# Side-chain variants of a minibinder against MobA

The target is molybdopterin-guanine dinucleotide biosynthesis protein MobA from Corynebacterium doosanense.

Target sequence: MATDDPREMETAHQWLTSVAREFDLDEQLVRRLAGPLLGLTREVAHGRSRPAAPLTAFLVGLAAEGRGETDQVVRDVEKRIDALLDRIAESDNP

Starting binder sequence: SREAELQSDFTELVSESKGHLQKGADRLADPDVDEEDLALVQFQVWWLIQAFKKAYEESPGNGARQRKADEMIAISTKAFYALLARREAIKAAQ

Predicted structure:
């Protein structure tokens, strides 16, 4: 096997954990938001622009409210992701 | 208390894991599943495995929580490799 999926996934897990620790962020944020954010960036990359995908995720994080309380930040980020996905779907629906 | 917080976090983690594992099972049953969708779910499952390992390590003196964490690790690991196998089959058919 040219790639070991557990190795790649553990590398990503360790990296994101270390980034969260460096910035004093709750590790639950990454666990709970990785899926939604990766889903958003996939839709942006495939339906809009590959370089816009990571920037869109950054803008969602920058805009997020409820900082300092994990459940609130997760809920707000999920809400913003859903709104963007709806906007993308509306623009693509003639 | 610290123990009450650990138990509450663990209960939430078990609840969260059931959703991700069910999503994985639903995706595996879908003959038209998108390989990238499987990859996202697989990564979420990897994160669960690491979270349950951490929960095990944080539970000295709580045998019930340790046993449940081991159970969830086994279930999640089986799901992880089922998702990987399905992804490899899709890629081989392309």
């Amino acid at each position: 096997m040219a790639t070991d999926d557990p190795r790649e996934m553990e590398t990503a897990h360790q990296w994101l954990t270390s980034v969260a620790r460096e910035f004093d962020l709750d590790e639950q944020l990454v666990r709970r938001l990785a899926g939604p954010l990766l889903g958003l960036t996939r839709e942006v990359a495939h339906g809009r622009s590959r370089p816009a995908a990571p920037l869109t995720a950054f803008l969602v994080g920058l805009a997020a409210e409820g900082r300092g309380e994990t459940d609130q930040v997760v809920r707000d980020v999920e809400k913003r992701i859903d709104a963007l996905l709806d906007r993308i779907a509306e623009s693509d629906n003639p | 208390s610290r123990e009450a917080e650990l138990q509450s976090d663990f209960t939430e983690l078990v609840s969260e894991s059931k959703g991700h594992l069910q999503k994985g099972a639903d995706r595996l049953a879908d003959p038209d599943v998108d390989e990238e969708d499987l990859a996202l779910v697989q990564f979420q499952v990897w994160w669960l495995i690491q979270a349950f390992k951490k929960a095990y390590e944080e539970s000295p003196g709580n045998g019930a929580r340790q046993r449940k964490a081991d159970e969830m690790i086994a279930i999640s690991t089986k799901a992880f490799y089922a998702l990987l196998a399905r992804r490899e089959a899709i890629k081989a058919a392309q």

All structures and outcomes here are computational predictions, judged at the binding interface rather than measured.

## Step 1. W46->V

Binder W46, on helix 2, lies against target P6, M9 and E10 and hydrogen-bonds to E10. In prediction, the W46->V variant looks like a worse binder than its parent, the starting design, and is dropped. It has no reliable bound position. Valine is probably too small to cover the surface that an aromatic ring spans.

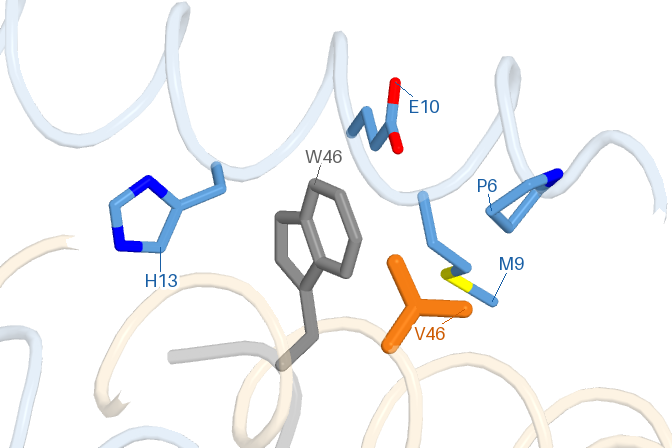
W46->V, with the old side chain in gray, the new one in orange, and target P6, M9, E10 and H13 in blue. Dashes in these pictures mark polar contacts in a single prediction; some don't hold up in repeat predictions, and the text doesn't count them.

## Step 2. F80->L

Binder F80 reaches from helix 3 to target P6 and M9. The predicted binding outlook for F80->L is negative, so F80 stays. The variant's placement is uncertain, but the loss suggests that this patch needs the ring's size or flatness as well as its hydrophobicity.

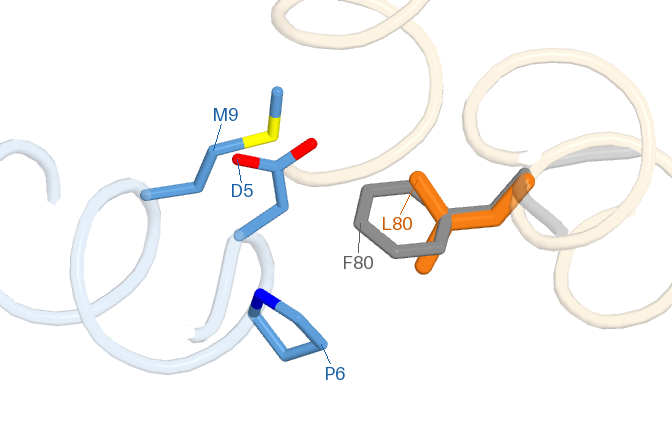
F80->L, overlaid on the parent's pose, near target D5, P6 and M9.

## Step 3. L13->D and E36->Y

Binder L13 rests on target R31, while binder E36 lies against target R42, with a backbone hydrogen bond to it and another hydrogen bond to target H46. Carrying L13->D and E36->Y, the binder is predicted to interact more weakly than the parent, and neither is kept. No dependable complex emerges, and the effects of the two mutations cannot be separated.

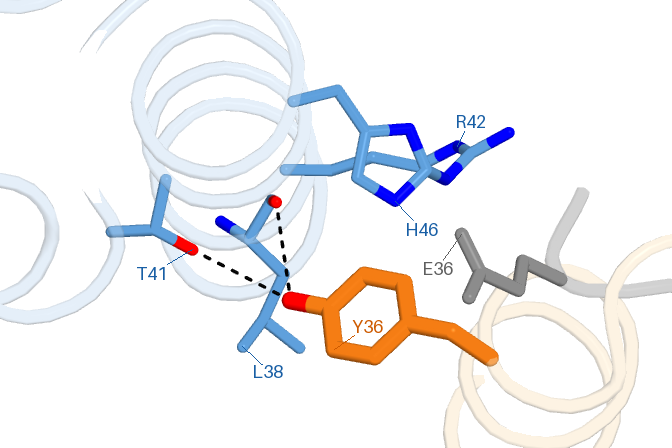
E36->Y beside target L38, T41, R42 and H46.

## Step 4. E16->Y

Binder E16, on helix 1, forms a salt bridge with target R31. With E16->Y included, the binder is expected to underperform the parent, so E16 remains. The new contacts are unclear, although losing a negative charge opposite arginine is a plausible cause.

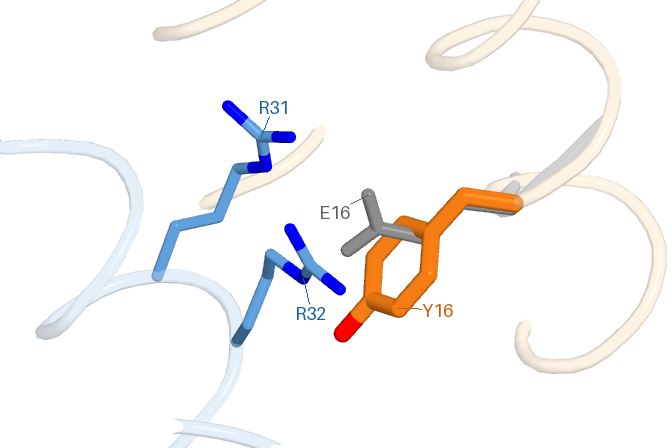
E16->Y, overlaid on the parent's pose, near target R31 and R32.

## Step 5. E16->Y and L40->Q

Binder E16 pairs with target R31, and binder L40, on helix 2, touches target L38. The variant with E16->Y and L40->Q is modelled as a worse binder than the parent and is set aside. Its docking is unresolved. Because E16->Y is unfavorable alone, this step says little about glutamine at position 40.

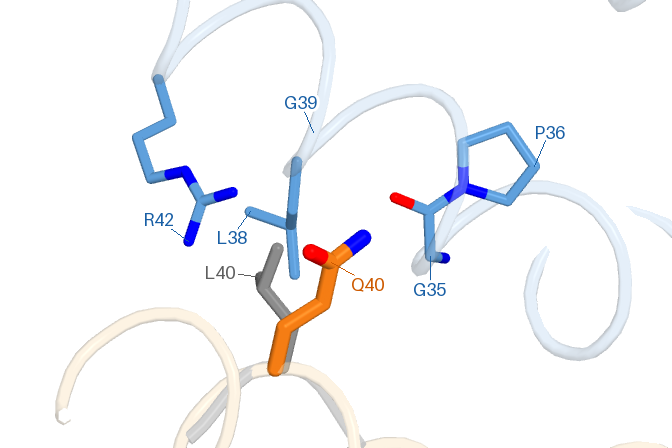
L40->Q, overlaid on the parent's pose, near target G35, L38, G39 and R42.

## Step 6. L40->I

Here binder L40, which contacts target L38, changes alone. The computed outlook for L40->I is positive, and the variant becomes the parent. I40 meets target G35 as well as L38, and binder F43 gains contact with target L16. Isoleucine branches closer to the backbone, which may suit the shallow surface that glycine leaves on the target helix.

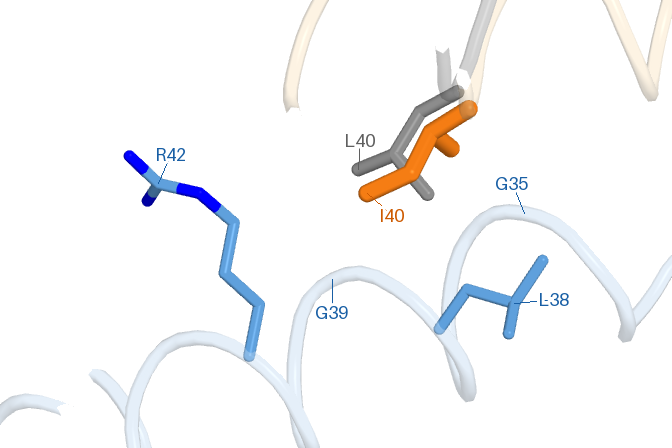
L40->I beside target G35, L38, G39 and R42.

## Step 7. D37->E

Binder D37, early in helix 2, makes a salt bridge with target R42. Carrying D37->E, the binder forms a predicted interaction that matches the parent's, and D37 is retained. The longer glutamate only grazes R42. This particular bridge may be dispensable because other acidic binder residues lie near the same arginine.

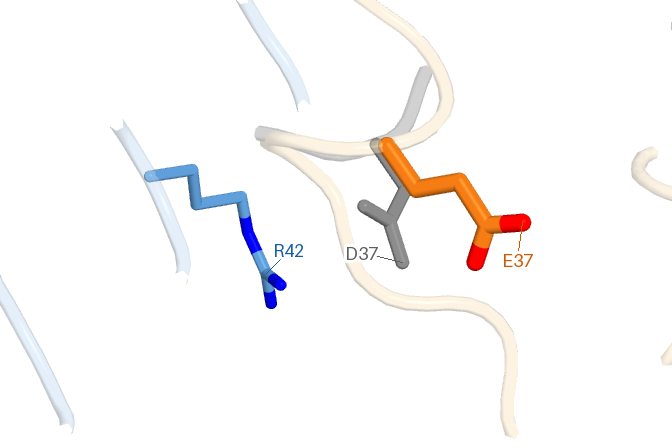
D37->E opposite target R42.

## Step 8. Q42->V

Binder Q42, on helix 2, leans on target M9. As long as Q42->V is included, the binder is expected to fall far short of the parent, so Q42 stays. The variant cannot be placed with confidence. Valine's shorter reach and lower helix propensity could both contribute.

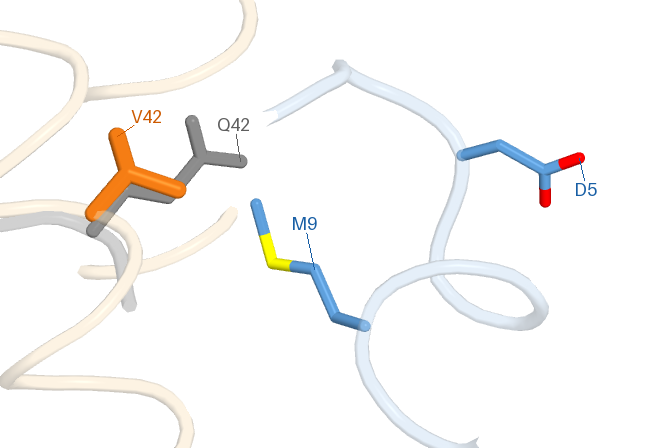
Q42->V near target D5 and M9.

## Step 9. E16->L and W47->R

Binder E16 touches target R31 and pairs with its charge, while binder W47, on helix 2, contacts target H13, L16, V30 and R31. In prediction, the variant with E16->L and W47->R looks far worse than the parent and is discarded. Its binding mode is uncertain. Removing an acid and adding a positive charge near R31 could be costly, but neither mutation is isolated.

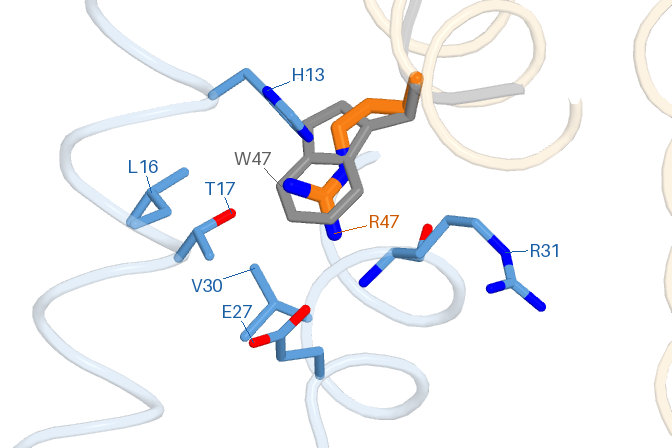
W47->R, overlaid on the parent's pose, among target H13, L16, V30 and R31.

## Step 10. Q50->Y

Binder Q50, further along helix 2, sits against target H13. The predicted outlook for Q50->Y is strongly negative, and the parent stands. The ring may be too bulky here, though there is no trustworthy bound structure to explain the loss.

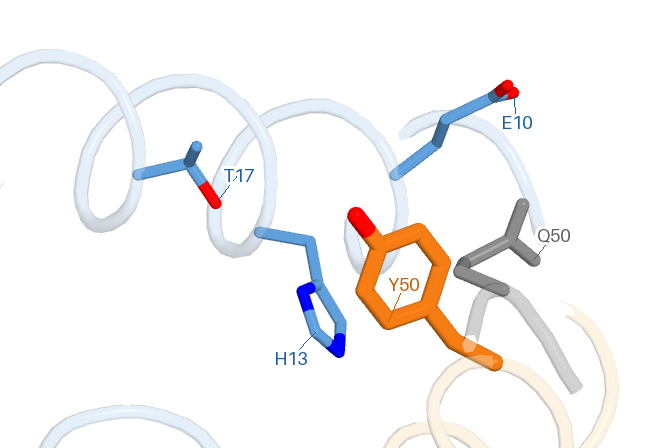
Q50->Y near target E10, H13 and T17.

## Step 11. W47->L

Binder W47 spans target H13, L16, V30 and R31. Carrying W47->L, the binder is predicted to interact more strongly than the parent, and the mutation is carried forward.

L47 retains the contacts with H13 and R31. On helix 3, binder R87 trades its salt bridge with target D5 for contact with target D4, and binder L84 leaves D5. The contacts alone do not explain the gain; a smaller side chain may let the helices settle together more comfortably.

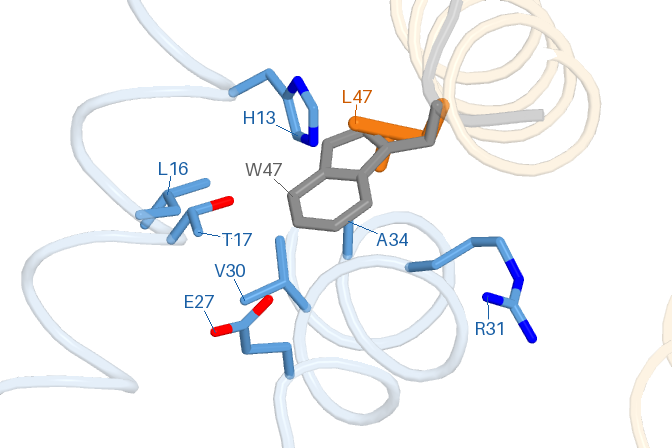
W47->L among target H13, L16, V30 and R31.

## Step 12. L84->Q

Binder L84 now has no consistent contact with the target. With L84->Q included, the binder is expected to track the parent closely, and the mutation is not adopted. Q84 just brushes target D4. Binder K54 gains a salt bridge with target E27, while binder F43 and R87 lose contact with target L16 and D4, respectively. Position 84 seems peripheral.

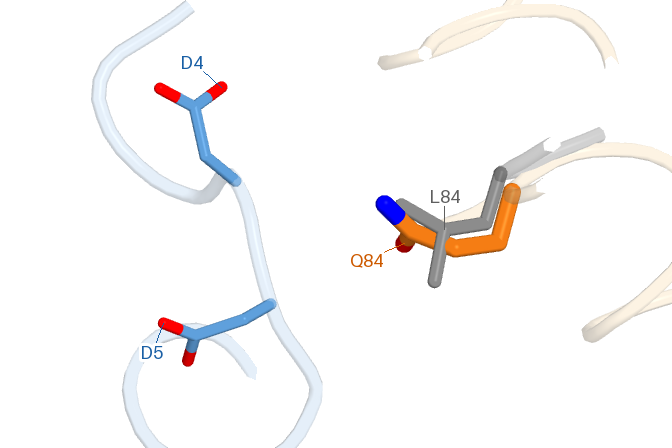
L84->Q near target D4 and D5.

## Step 13. W46->Y and L48->D

Binder W46 covers target P6, M9 and E10, hydrogen-bonding to the last, while binder L48 scarcely reaches target R31. The variant with W46->Y and L48->D is modelled as a better binder than the parent and replaces it.

Y46 lies against target M9, E10 and H13, and D48 forms a salt bridge with R31. On helix 1, binder D9 gains a hydrogen bond to target Q28, and binder E12 and E16 gain salt bridges with target R32, although E16 no longer packs against R31. Keeping a ring while adding a complementary charge plausibly helps, but the credit belongs to the pair.

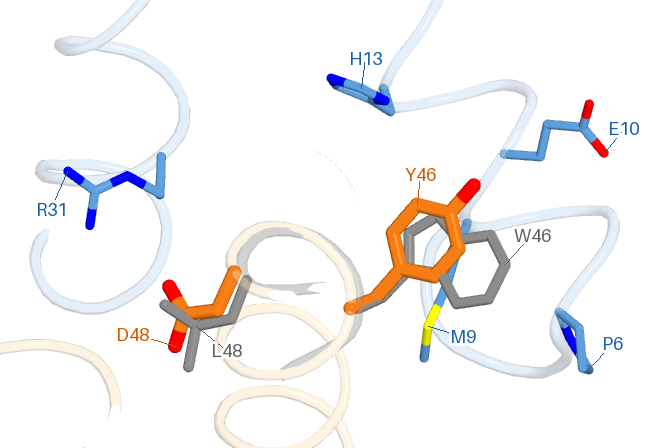
W46->Y and L48->D with target P6, M9, E10, H13 and R31.

## Step 14. L47->T

Binder L47 contacts target H13 and R31. The computed outlook for L47->T is negative, so leucine stays. T47 touches the same residues, but contacts shift elsewhere: binder R87, for example, gives up its bonds to target T3 and D4 for a salt bridge with target D5. Smaller and more polar, threonine probably fills the site less well.

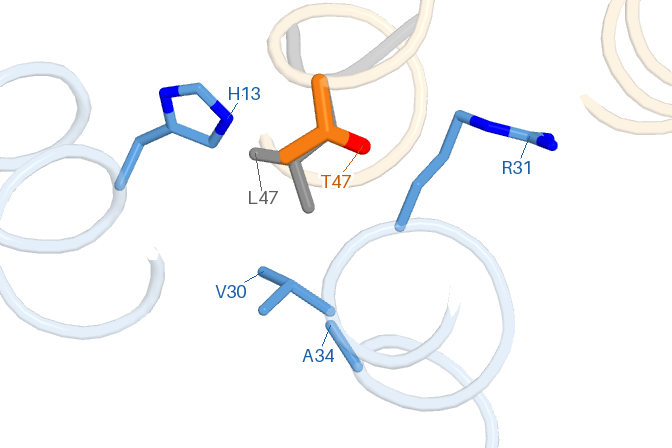
L47->T among target H13, V30, R31 and A34.

## Step 15. A39->G

Binder A39, on helix 2, makes only glancing contact with target M1, T3 and M9. Carrying A39->G, the binder is predicted to match the parent, which is kept. G39 skims M9, suggesting that alanine's methyl group adds little to the interface.

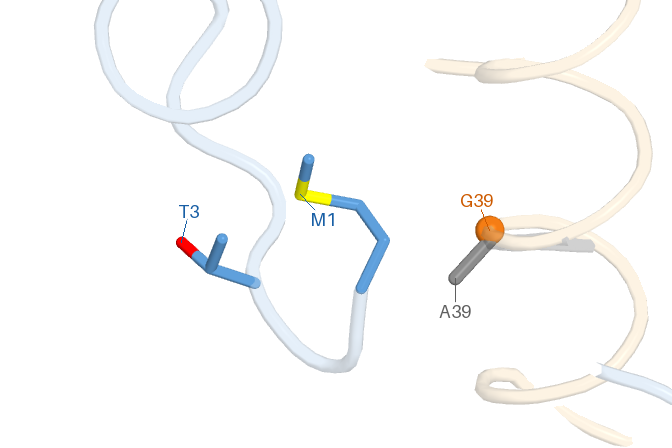
A39->G near target M1 and T3.

## Step 16. Y46->N

Binder Y46 rests on target M9, E10 and H13. As long as Y46->N is included, the binder is expected to underperform the parent by a wide margin, so tyrosine remains. N46 hardly reaches those residues, and new contacts from binder L47 to target V30 and binder L84 to target P6 do not compensate. As with valine, the likely problem is the missing aromatic surface.

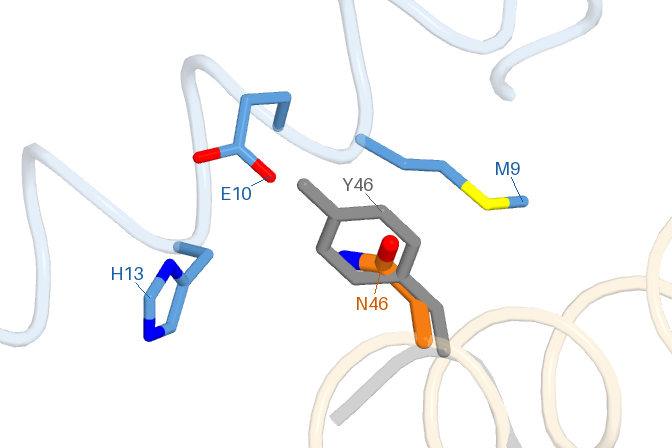
Y46->N beside target M9, E10 and H13.

## Step 17. E12->L

Binder E12 forms a salt bridge with target R32 but also sits near the negatively charged target D71. In prediction, the E12->L variant looks like a better binder and becomes the parent. L12 only brushes target Q28, R32 and D71. With so little new packing, the gain may come from relieving repulsion that outweighs the salt bridge.

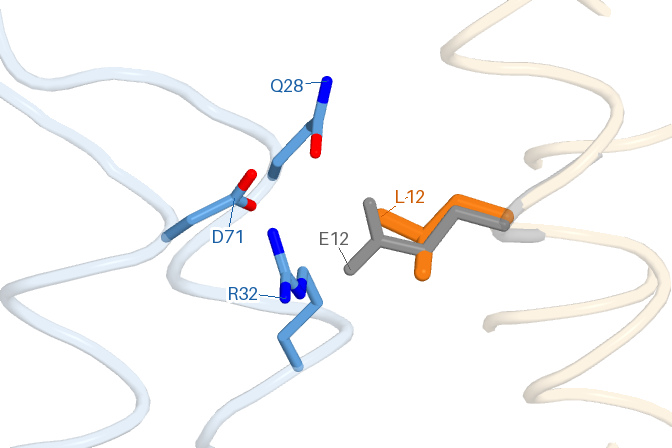
E12->L near target Q28, R32 and D71.

## Step 18. F43->L

Binder F43, on helix 2, contacts target T3, M9, A12, A34 and L38. The predicted outlook for F43->L is neutral, and F43 is retained. L43 keeps only M9, but binder D37 and L47 gain contact with target R42 and V30, respectively, and binder R87 forms a salt bridge with target E8. These adjustments may offset the lost packing.

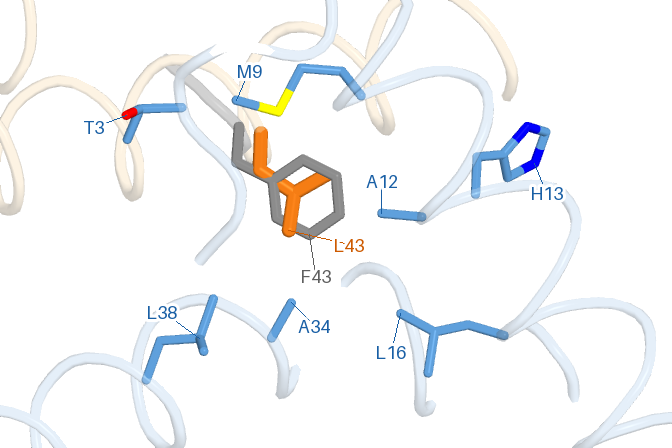
F43->L among target T3, M9, A12, A34 and L38.

## Step 19. A39->N

Binder A39 lightly touches target T3 and M9. Carrying A39->N, the binder forms a modelled interaction on a par with the parent's, so alanine stays. N39 grazes M9, and binder L84 regains contact with target D5. Together with the glycine variant, this suggests a tolerant position.

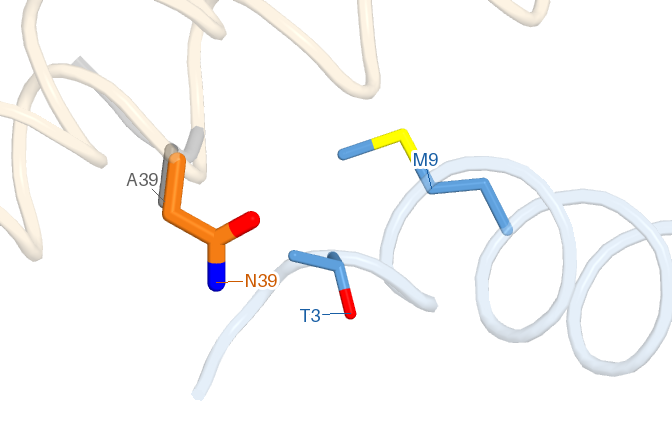
A39->N near target T3 and M9.

## What the predictions favor against MobA

The best design is the variant from step 17, which carries E12->L, L40->I, W46->Y, W47->L and L48->D. It is predicted to bind far better than the starting design, with a confidently modelled interface.

Final binder sequence: SREAELQSDFTLLVSESKGHLQKGADRLADPDVDEEDLAIVQFQVYLDIQAFKKAYEESPGNGARQRKADEMIAISTKAFYALLARREAIKAAQ

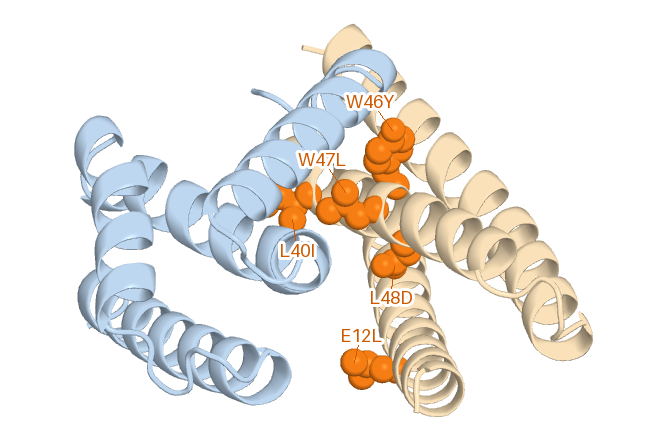
The final complex, with the target in pale blue, the binder in pale orange and the side chains that differ from the start as orange spheres.

Binder helix 2 carries most of the interface. The predictions favor an aromatic ring at position 46 against target M9 and E10, leucine over tryptophan or threonine at 47 against target H13 and R31, and isoleucine at 40 against target G35 and L38. They also favor keeping binder Q42, Q50 and, on helix 3, F80.

Around this core, the preferred design sets binder E16 and D48 against the basic patch of target R31 and R32, although D48 is assessed only alongside Y46. Binder D34, E36 and D37 surround target R42. At binder position 12, close to target D71, leucine is preferred to glutamate.

The predictions argue against small side chains at binder position 46, valine at 42, tyrosine at 16 or 50, and leucine at 80. Binder positions 37, 39, 43 and 84 tolerate the substitutions tried, with no predicted gain in binding.